# Nanobody variants against a YokE-like PH domain-containing protein

Target, a YokE-like PH domain-containing protein from Bacillaceae: MGQRRDLKELSMYLEEDERIFLYVQSKLDERNGILGVTQNRILFTHKPLMKPAYLDTTSYDSIDYILYTEGTGEGELSIHMNNGDIKYVTSHRLIHLKGVSDIVRMFVNNHQRDLLFRNTFNRKQLLE

Starting nanobody, numbered sequentially: QLQLVESGGGLVQPGGSLRLSCEASGFTFSTGSMYWYRQAPGKQRELVAFILSFGKPDYADSVKGRFTISRDNAKNTVYLQMNSLRPEDTAIYYCAKDDDRSPRNDMYWGKGTPVTVSS

The predicted pose of the binder on its target:
């Protein structure tokens, strides 16, 4: 029941043809909410009692790199932005946060127009 | 050190099936996601499918319902079952993996296995 409400809330903010690959109950900075990943961006929603819903979005184009680390019972995803800012997402749902990290890295790494050129040079490195 | 070795490609008629394999060595296979990409002549490399460490798969719209990705962590292997093949599936198919503990988001690529779908 709670999982269906979480997905429904994230889905309200999707663009046409945008879909959620995975979502996780998490905390972004000091806000508890739901983080979802699509083919275009990271979405985070937080619905406080008796206040309007909060939405944060992070386009993959704005991300330099991400790091995933685990402590005791809690994982952390740090999102390092091109402008030098860092967003921190934590969750007790380690497996799902790890999955989110993998999907984000996949999309960040696949900046589509440079992939063929990069692979031409990286083929030598991959064969070593 | 890291090696990803694809196999199972070949020539097949439209409507046929192939099963691709990618054997990984030099990583802890169970800690990371695995990916299949393809590159047709004159086109950019595109994502075909991926599978998360816990087995959840996802697919490009163009192959959904026809292709199935799976993994066997005991064998350090990821598979791509390709059914109902079409000429537009002709491409070199690449297995890939990234290191999620690195500050950089580089990917490791296999050498590729060619698939040709033709009469």
């Amino acid at each position: 029941m709670g999982q269906r409400r979480d997905l429904k809330e994230l889905s309200m903010y999707l663009e046409e043809d945008e879909r959620i690959f995975l979502y996780v109950q998490s905390k972004l900075d000091e806000r508890n909410g739901i983080l979802g990943v699509t083919q275009n961006r990271i979405l985070f929603t937080h619905k406080p009692l008796m206040k309007p819903a909060y939405l944060d979005t992070t386009s993959y184009d704005s991300i330099d790199y991400i790091l995933y680390t685990e402590g005791t019972g809690e994982g952390e995803l740090s999102i390092h932005m091109n402008n030098g800012d860092i967003k921190y997402v934590t969750s007790h749902r380690l497996i799902h946060l790890k999955g989110v990290s993998d999907i984000v890295r996949m999309f960040v790494n696949n900046h589509q127009r440079d992939l063929l050129f990069r692979n031409t040079f990286n083929r030598k490195q991959l064969l070593e | 050190q890291l090696q990803l070795v694809e196999s199972g490609g070949g020539l097949v008629q439209p409507g046929g099936s192939l099963r691709l394999s990618c054997e990984a060595s030099g990583f802890t296979f169970s800690t990371g996601s695995m990916y299949w990409y393809r590159q047709a002549p004159g086109k950019q490399r595109e994502l075909v499918a991926f599978i998360l460490s816990f087995g959840k798969p996802d697919y490009a719209d163009s192959v959904k319902g026809r292709f199935t990705i799976s993994r066997d962590n005991a064998k350090n292997t990821v598979y791509l079952q390709m059914n109902s093949l079409r000429p537009e599936d002709t491409a070199i198919y690449y297995c890939a993996k990234d290191d999620d503990r690195s500050p950089r988001n580089d990917m490791y690529w296999g050498k590729g296995t060619p698939v040709t779908v033709s009469s």

All structures and binding outcomes described here were computed, not measured.

## Round 1: F50G, D106L, M107G

The mutations F50G, D106L and M107G were predicted to be severely damaging to the starting design. In CDR2, Phe50 had packed against target Phe21, Ile103 and Met106, whereas Asp106 and Met107 in CDR3 only grazed target Asn109. The variant could not be placed reliably, plausibly because glycine left that hydrophobic patch uncovered.

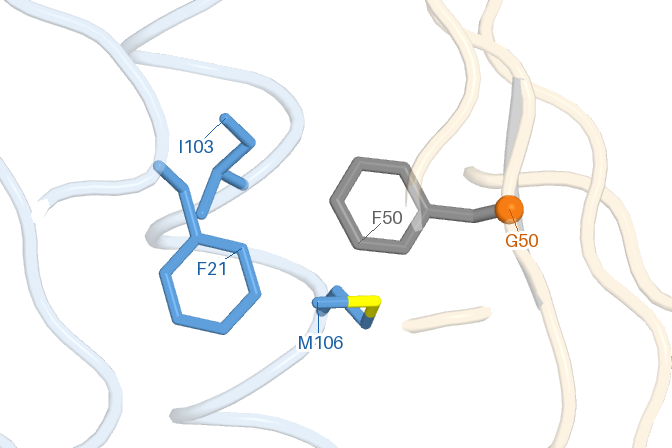
F50G on the earlier pose, with the old side chain gray, the new residue orange, and target Phe21, Ile103 and Met106 blue. Only one of the repeated predictions is pictured each time, with dashes for its possible hydrogen bonds; the text follows the consensus of the predictions, so the two can differ.

## Round 2: S102R, P103D, R104E

With S102R, P103D and R104E in CDR3, the nanobody greatly underperformed the start in silico and had no convincing pose. Binder Arg104 had formed a salt bridge with target Asp64, Pro103 had rested on target Tyr65, and Ser102 had made little contact. Reversing the charge facing Asp64 may have turned attraction into repulsion.

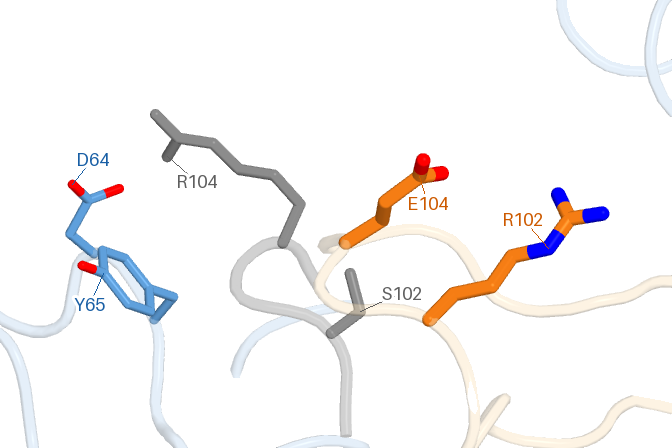
S102R and R104E on the earlier pose, near target Asp64 and Tyr65.

## Round 3: K56I, D58L, D100E

Combining K56I, D58L and D100E gave a variant predicted to bind far more tightly, which became the running best. Binder Lys56 had touched target Leu22 and hydrogen-bonded to the Phe21 backbone, while binder Asp58 had paired with target Arg19. In a shifted pose, Ile56 and Leu58 instead met target Phe117, with Leu58 also reaching target Leu115, suggesting a benefit from burying nonpolar surface. Glu100 kept the salt bridge to target Lys98.

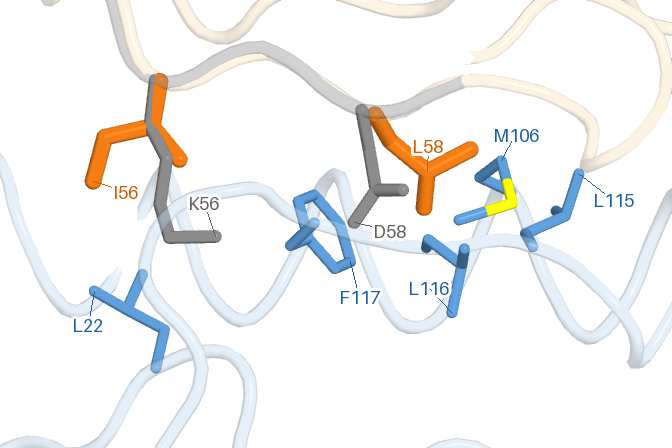
K56I and D58L, with the old binder on the new pose, near target Leu22, Leu115 and Phe117.

## Round 4: E100D

The reversion E100D was predicted to be tolerated without benefit and was not kept. Either acid paired with target Lys98 while lying near the like-charged target Asp102. The previous gain therefore probably came from binder position 56, 58 or both.

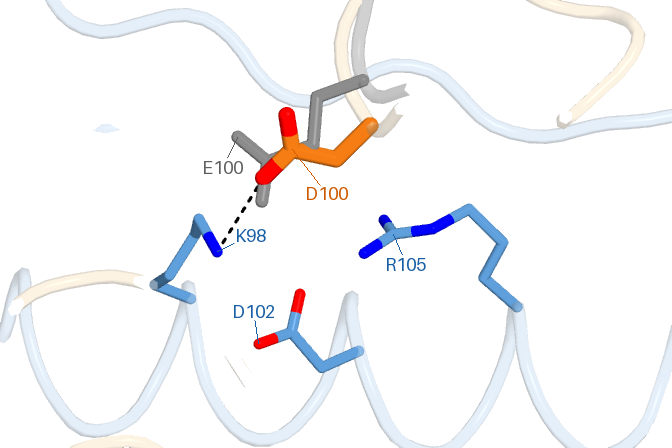
E100D beside target Lys98, Asp102 and Arg105.

## Round 5: F54Y, D98T, R104L

The modelled interface deteriorated sharply with F54Y, D98T and R104L, leaving no dependable pose. Binder Phe54 had lain against target Leu22 and Ile95, while Asp98 and Arg104 had formed salt bridges to target Arg105 and Asp64, respectively. Losing both charges, or bringing a hydroxyl to a nonpolar contact, could have been responsible.

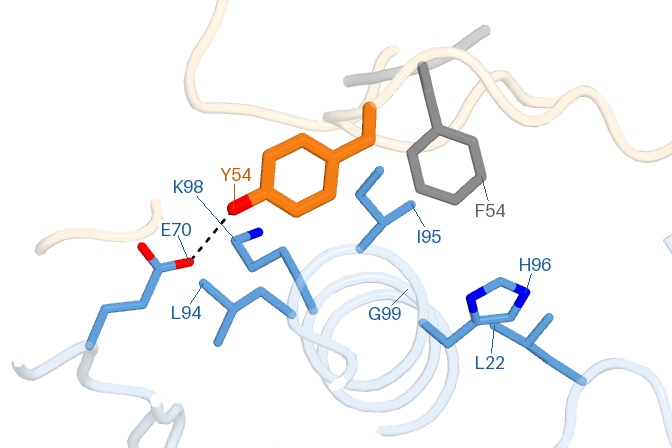
F54Y among target residues including Leu22, Ile95 and Gly99.

## Round 6: F50M, L58I, S102M

A variant carrying F50M, L58I and S102M was predicted to bind more weakly than the running best. Binder Phe50 had touched target Asp102, Ile103, Met106 and Phe117, but Met50 reached only Asp102, suggesting that a flexible chain substituted poorly for the ring. Ile58 kept leucine's partners and added target Ile103, while Met102 found no stable partner.

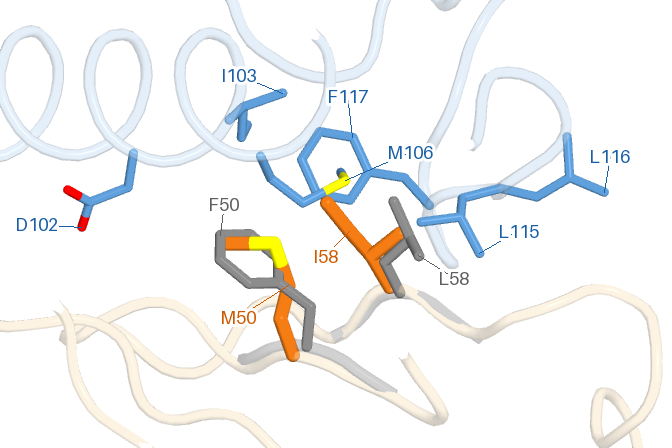
F50M and L58I with target Asp102, Ile103, Met106, Leu115 and Phe117.

## Round 7: F50W

On its own, F50W was predicted to be highly damaging. No trustworthy complex emerged, so the cause is uncertain, but the larger indole may not have fitted where phenylalanine had nestled among target Asp102, Ile103, Met106 and Phe117.

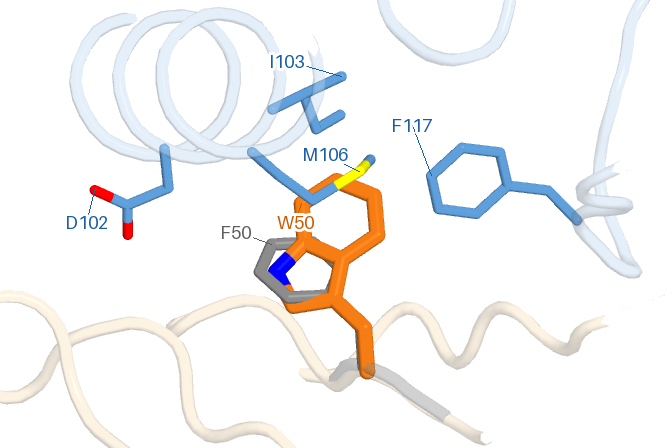
F50W on the earlier pose, against target Asp102, Ile103, Met106 and Phe117.

## Round 8: Y35V, L52N, P57E

Together, Y35V, L52N and P57E roughly matched the running best in silico and were not carried forward. Val35 lost tyrosine's contact with target Met106. Asn52 exchanged packing on target Gly99 and Ile103 for a hydrogen bond to target Asp102, and Glu57 formed a salt bridge with target Arg118, which proline had simply leaned on. The new polar contacts may have offset the lost packing.

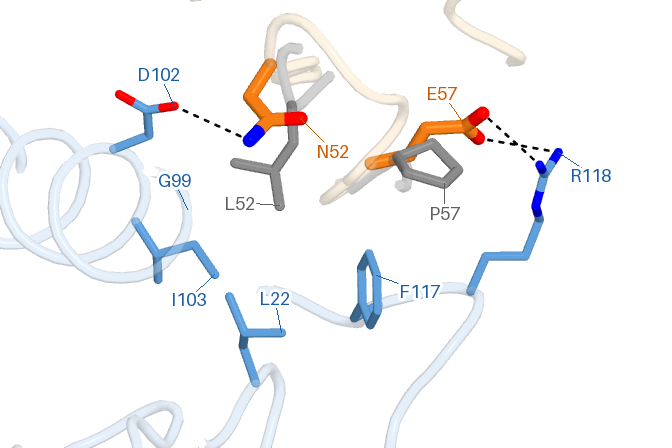
L52N and P57E near target Gly99, Asp102, Ile103 and Arg118.

## Round 9: S53Y

The single mutation S53Y improved the modelled interface and joined the running best. Serine at this CDR2 position had made no lasting contact. Tyrosine reached target Ile95 and Lys98 and hydrogen-bonded to the Ile95 backbone, so its length and polar tip probably extended the interface. Binder Glu100 also gained a salt bridge to target Arg105.

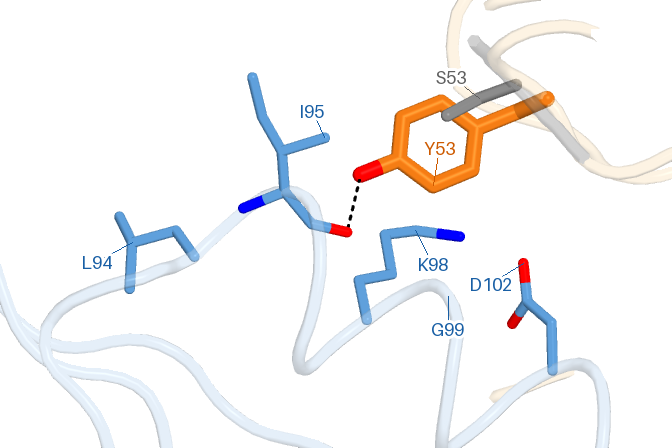
S53Y beside target Leu94, Ile95 and Lys98.

## Round 10: S33N, E100D, N105D

Predicted binding was far weaker with S33N, E100D and N105D, and the pose became uncertain. Ser33 in CDR1 had hydrogen-bonded to target Asp102, while binder Glu100 and Asn105 had both contacted target Arg105. Because E100D had been neutral earlier, crowding at binder position 33 or the added charge at 105 seemed the likelier cause.

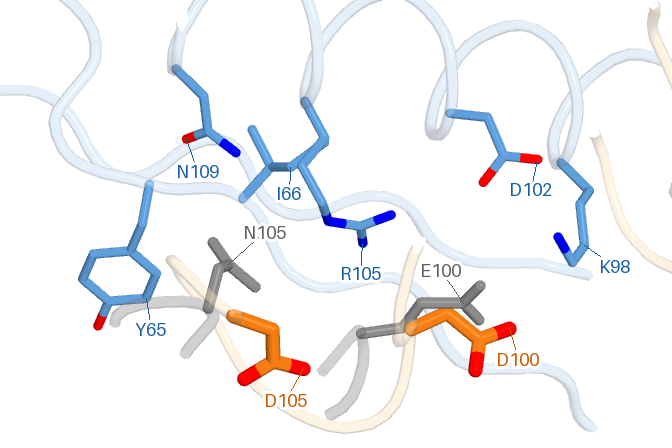
E100D and N105D with target Lys98, Asp102, Arg105 and Asn109.

## Round 11: L58D, D98L, E100D

The set L58D, D98L and E100D outperformed the running best in silico and replaced it. The pose shifted, and Asp58 gave up leucine's contact with target Phe117 to pair again with target Arg19, while binder Phe50 regained target Phe21. Leu98 still lay along target Arg105 but could not form a salt bridge. Asp100 kept its own bridge to that arginine and left target Lys98 and Asp102. Reduced repulsion from Asp102 may have helped, although no mutation was isolated.

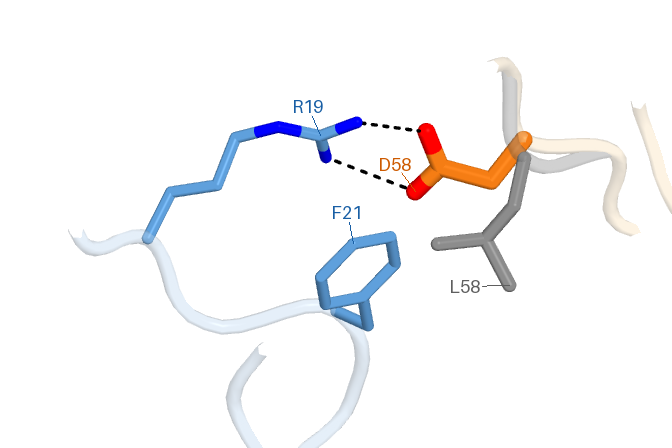
L58D, with the old binder on the new pose, beside target Arg19 and Phe21.

## Round 12: Y35N, Y59G, D100E

Introducing Y35N, Y59G and D100E made the modelled interface deteriorate. Asn35 still touched target Met106 but lost tyrosine's hydrogen bond to the target Asp102 backbone, while Gly59 preserved a backbone bond to target Arg19. Glu100 regained target Lys98 but also approached the negative Asp102. Elsewhere, binder Tyr37 lost its hydrogen bond to target Asn110, so several small losses may have added up.

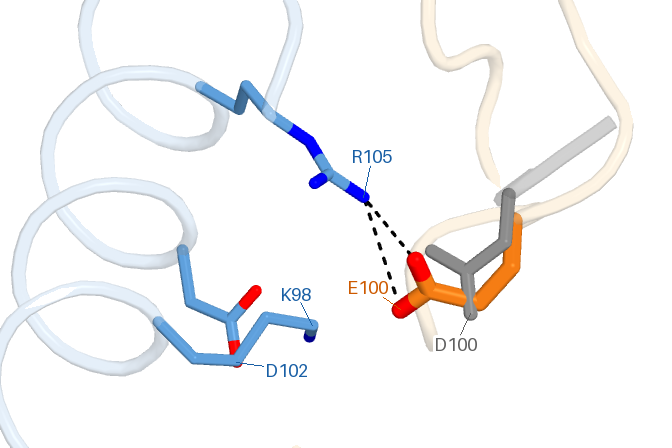
D100E near target Lys98, Asp102 and Arg105.

## Round 13: T31N

In CDR1, T31N was predicted to be tolerated, with about the same binding, and the running best stayed unchanged. Both residues made the same backbone hydrogen bond with target Lys98, which probably explains why the side chain mattered little.

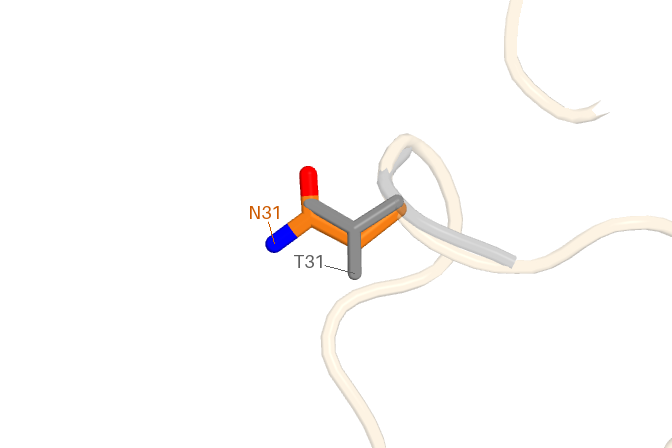
T31N, with no target residue close enough to be drawn.

## Round 14: S33K, Y53F, M107V

The nanobody bearing S33K, Y53F and M107V underperformed heavily in silico, with no credible placement. Lysine might have complemented target Asp102, but was perhaps too long for the space binder Ser33 had occupied. Phe53 lacked the hydroxyl for bonding to target Ile95, and Val107 shortened a side chain that had touched target Met106. Their effects could not be separated.

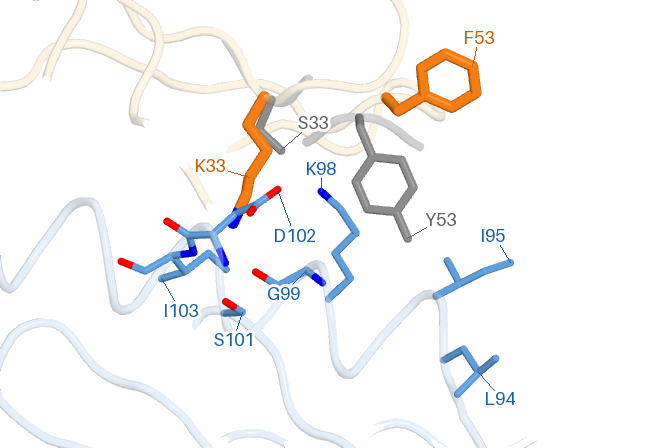
S33K and Y53F on the earlier pose, near target Ile95, Lys98 and Asp102.

## Round 15: F50M, D100Y, S102I

The combination of F50M, D100Y and S102I was predicted to be very damaging and yielded no reliable complex. It removed the ring covering target Phe21, Ile103 and Met106, along with the acid paired with target Arg105. Either loss seemed a likelier cause than replacing binder Ser102, which had only brushed that arginine.

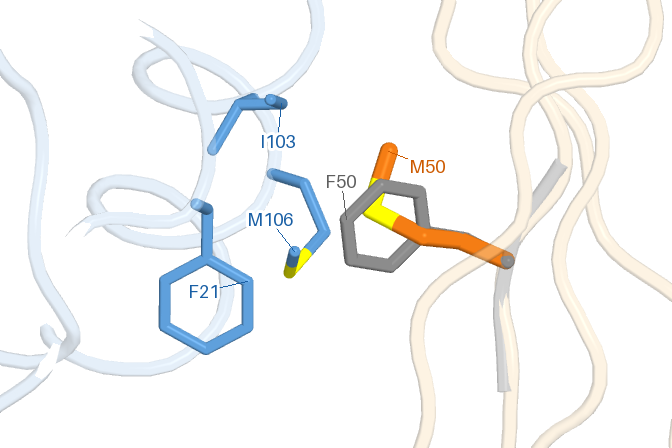
F50M on the earlier pose, against target Phe21, Ile103 and Met106.

## The overall best: S53Y, K56I, D98L

The design from round 11 was best overall and was predicted to bind far more tightly than the start. With positions 58 and 100 back to aspartate, it differed only by S53Y, K56I and D98L.

Final nanobody: QLQLVESGGGLVQPGGSLRLSCEASGFTFSTGSMYWYRQAPGKQRELVAFILYFGIPDYADSVKGRFTISRDNAKNTVYLQMNSLRPEDTAIYYCAKLDDRSPRNDMYWGKGTPVTVSS

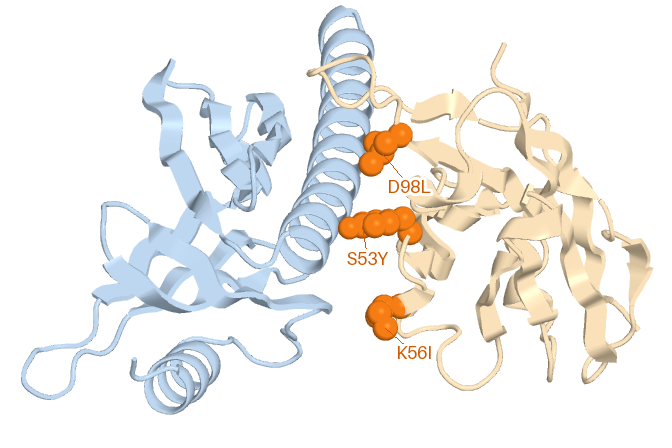
The final complex, with the target pale blue, the binder pale orange and side chains that differ from the start as orange spheres.

## What the predictions favor

The predictions favored phenylalanine at binder position 50, over target Phe21, Ile103 and Met106, and tyrosine at 53, reaching target Ile95 and Lys98. The best design surrounded these with a small polar Ser33 facing target Asp102, Leu98 and an acidic Asp100 against target Arg105, and a basic Arg104 at target Asp64. Support for those surrounding choices came mostly from combined mutations.

Binder position 58 accommodated leucine near target Phe117 or aspartate at target Arg19, depending on the pose. Ile56 was retained, although the final contacts did not explain its value.

The clearest thing to avoid was tryptophan at binder position 50, and glycine or methionine there appeared only in variants with weaker predicted binding. Combinations that enlarged Ser33, or removed the charge of Asp100 or Arg104, were also disfavored.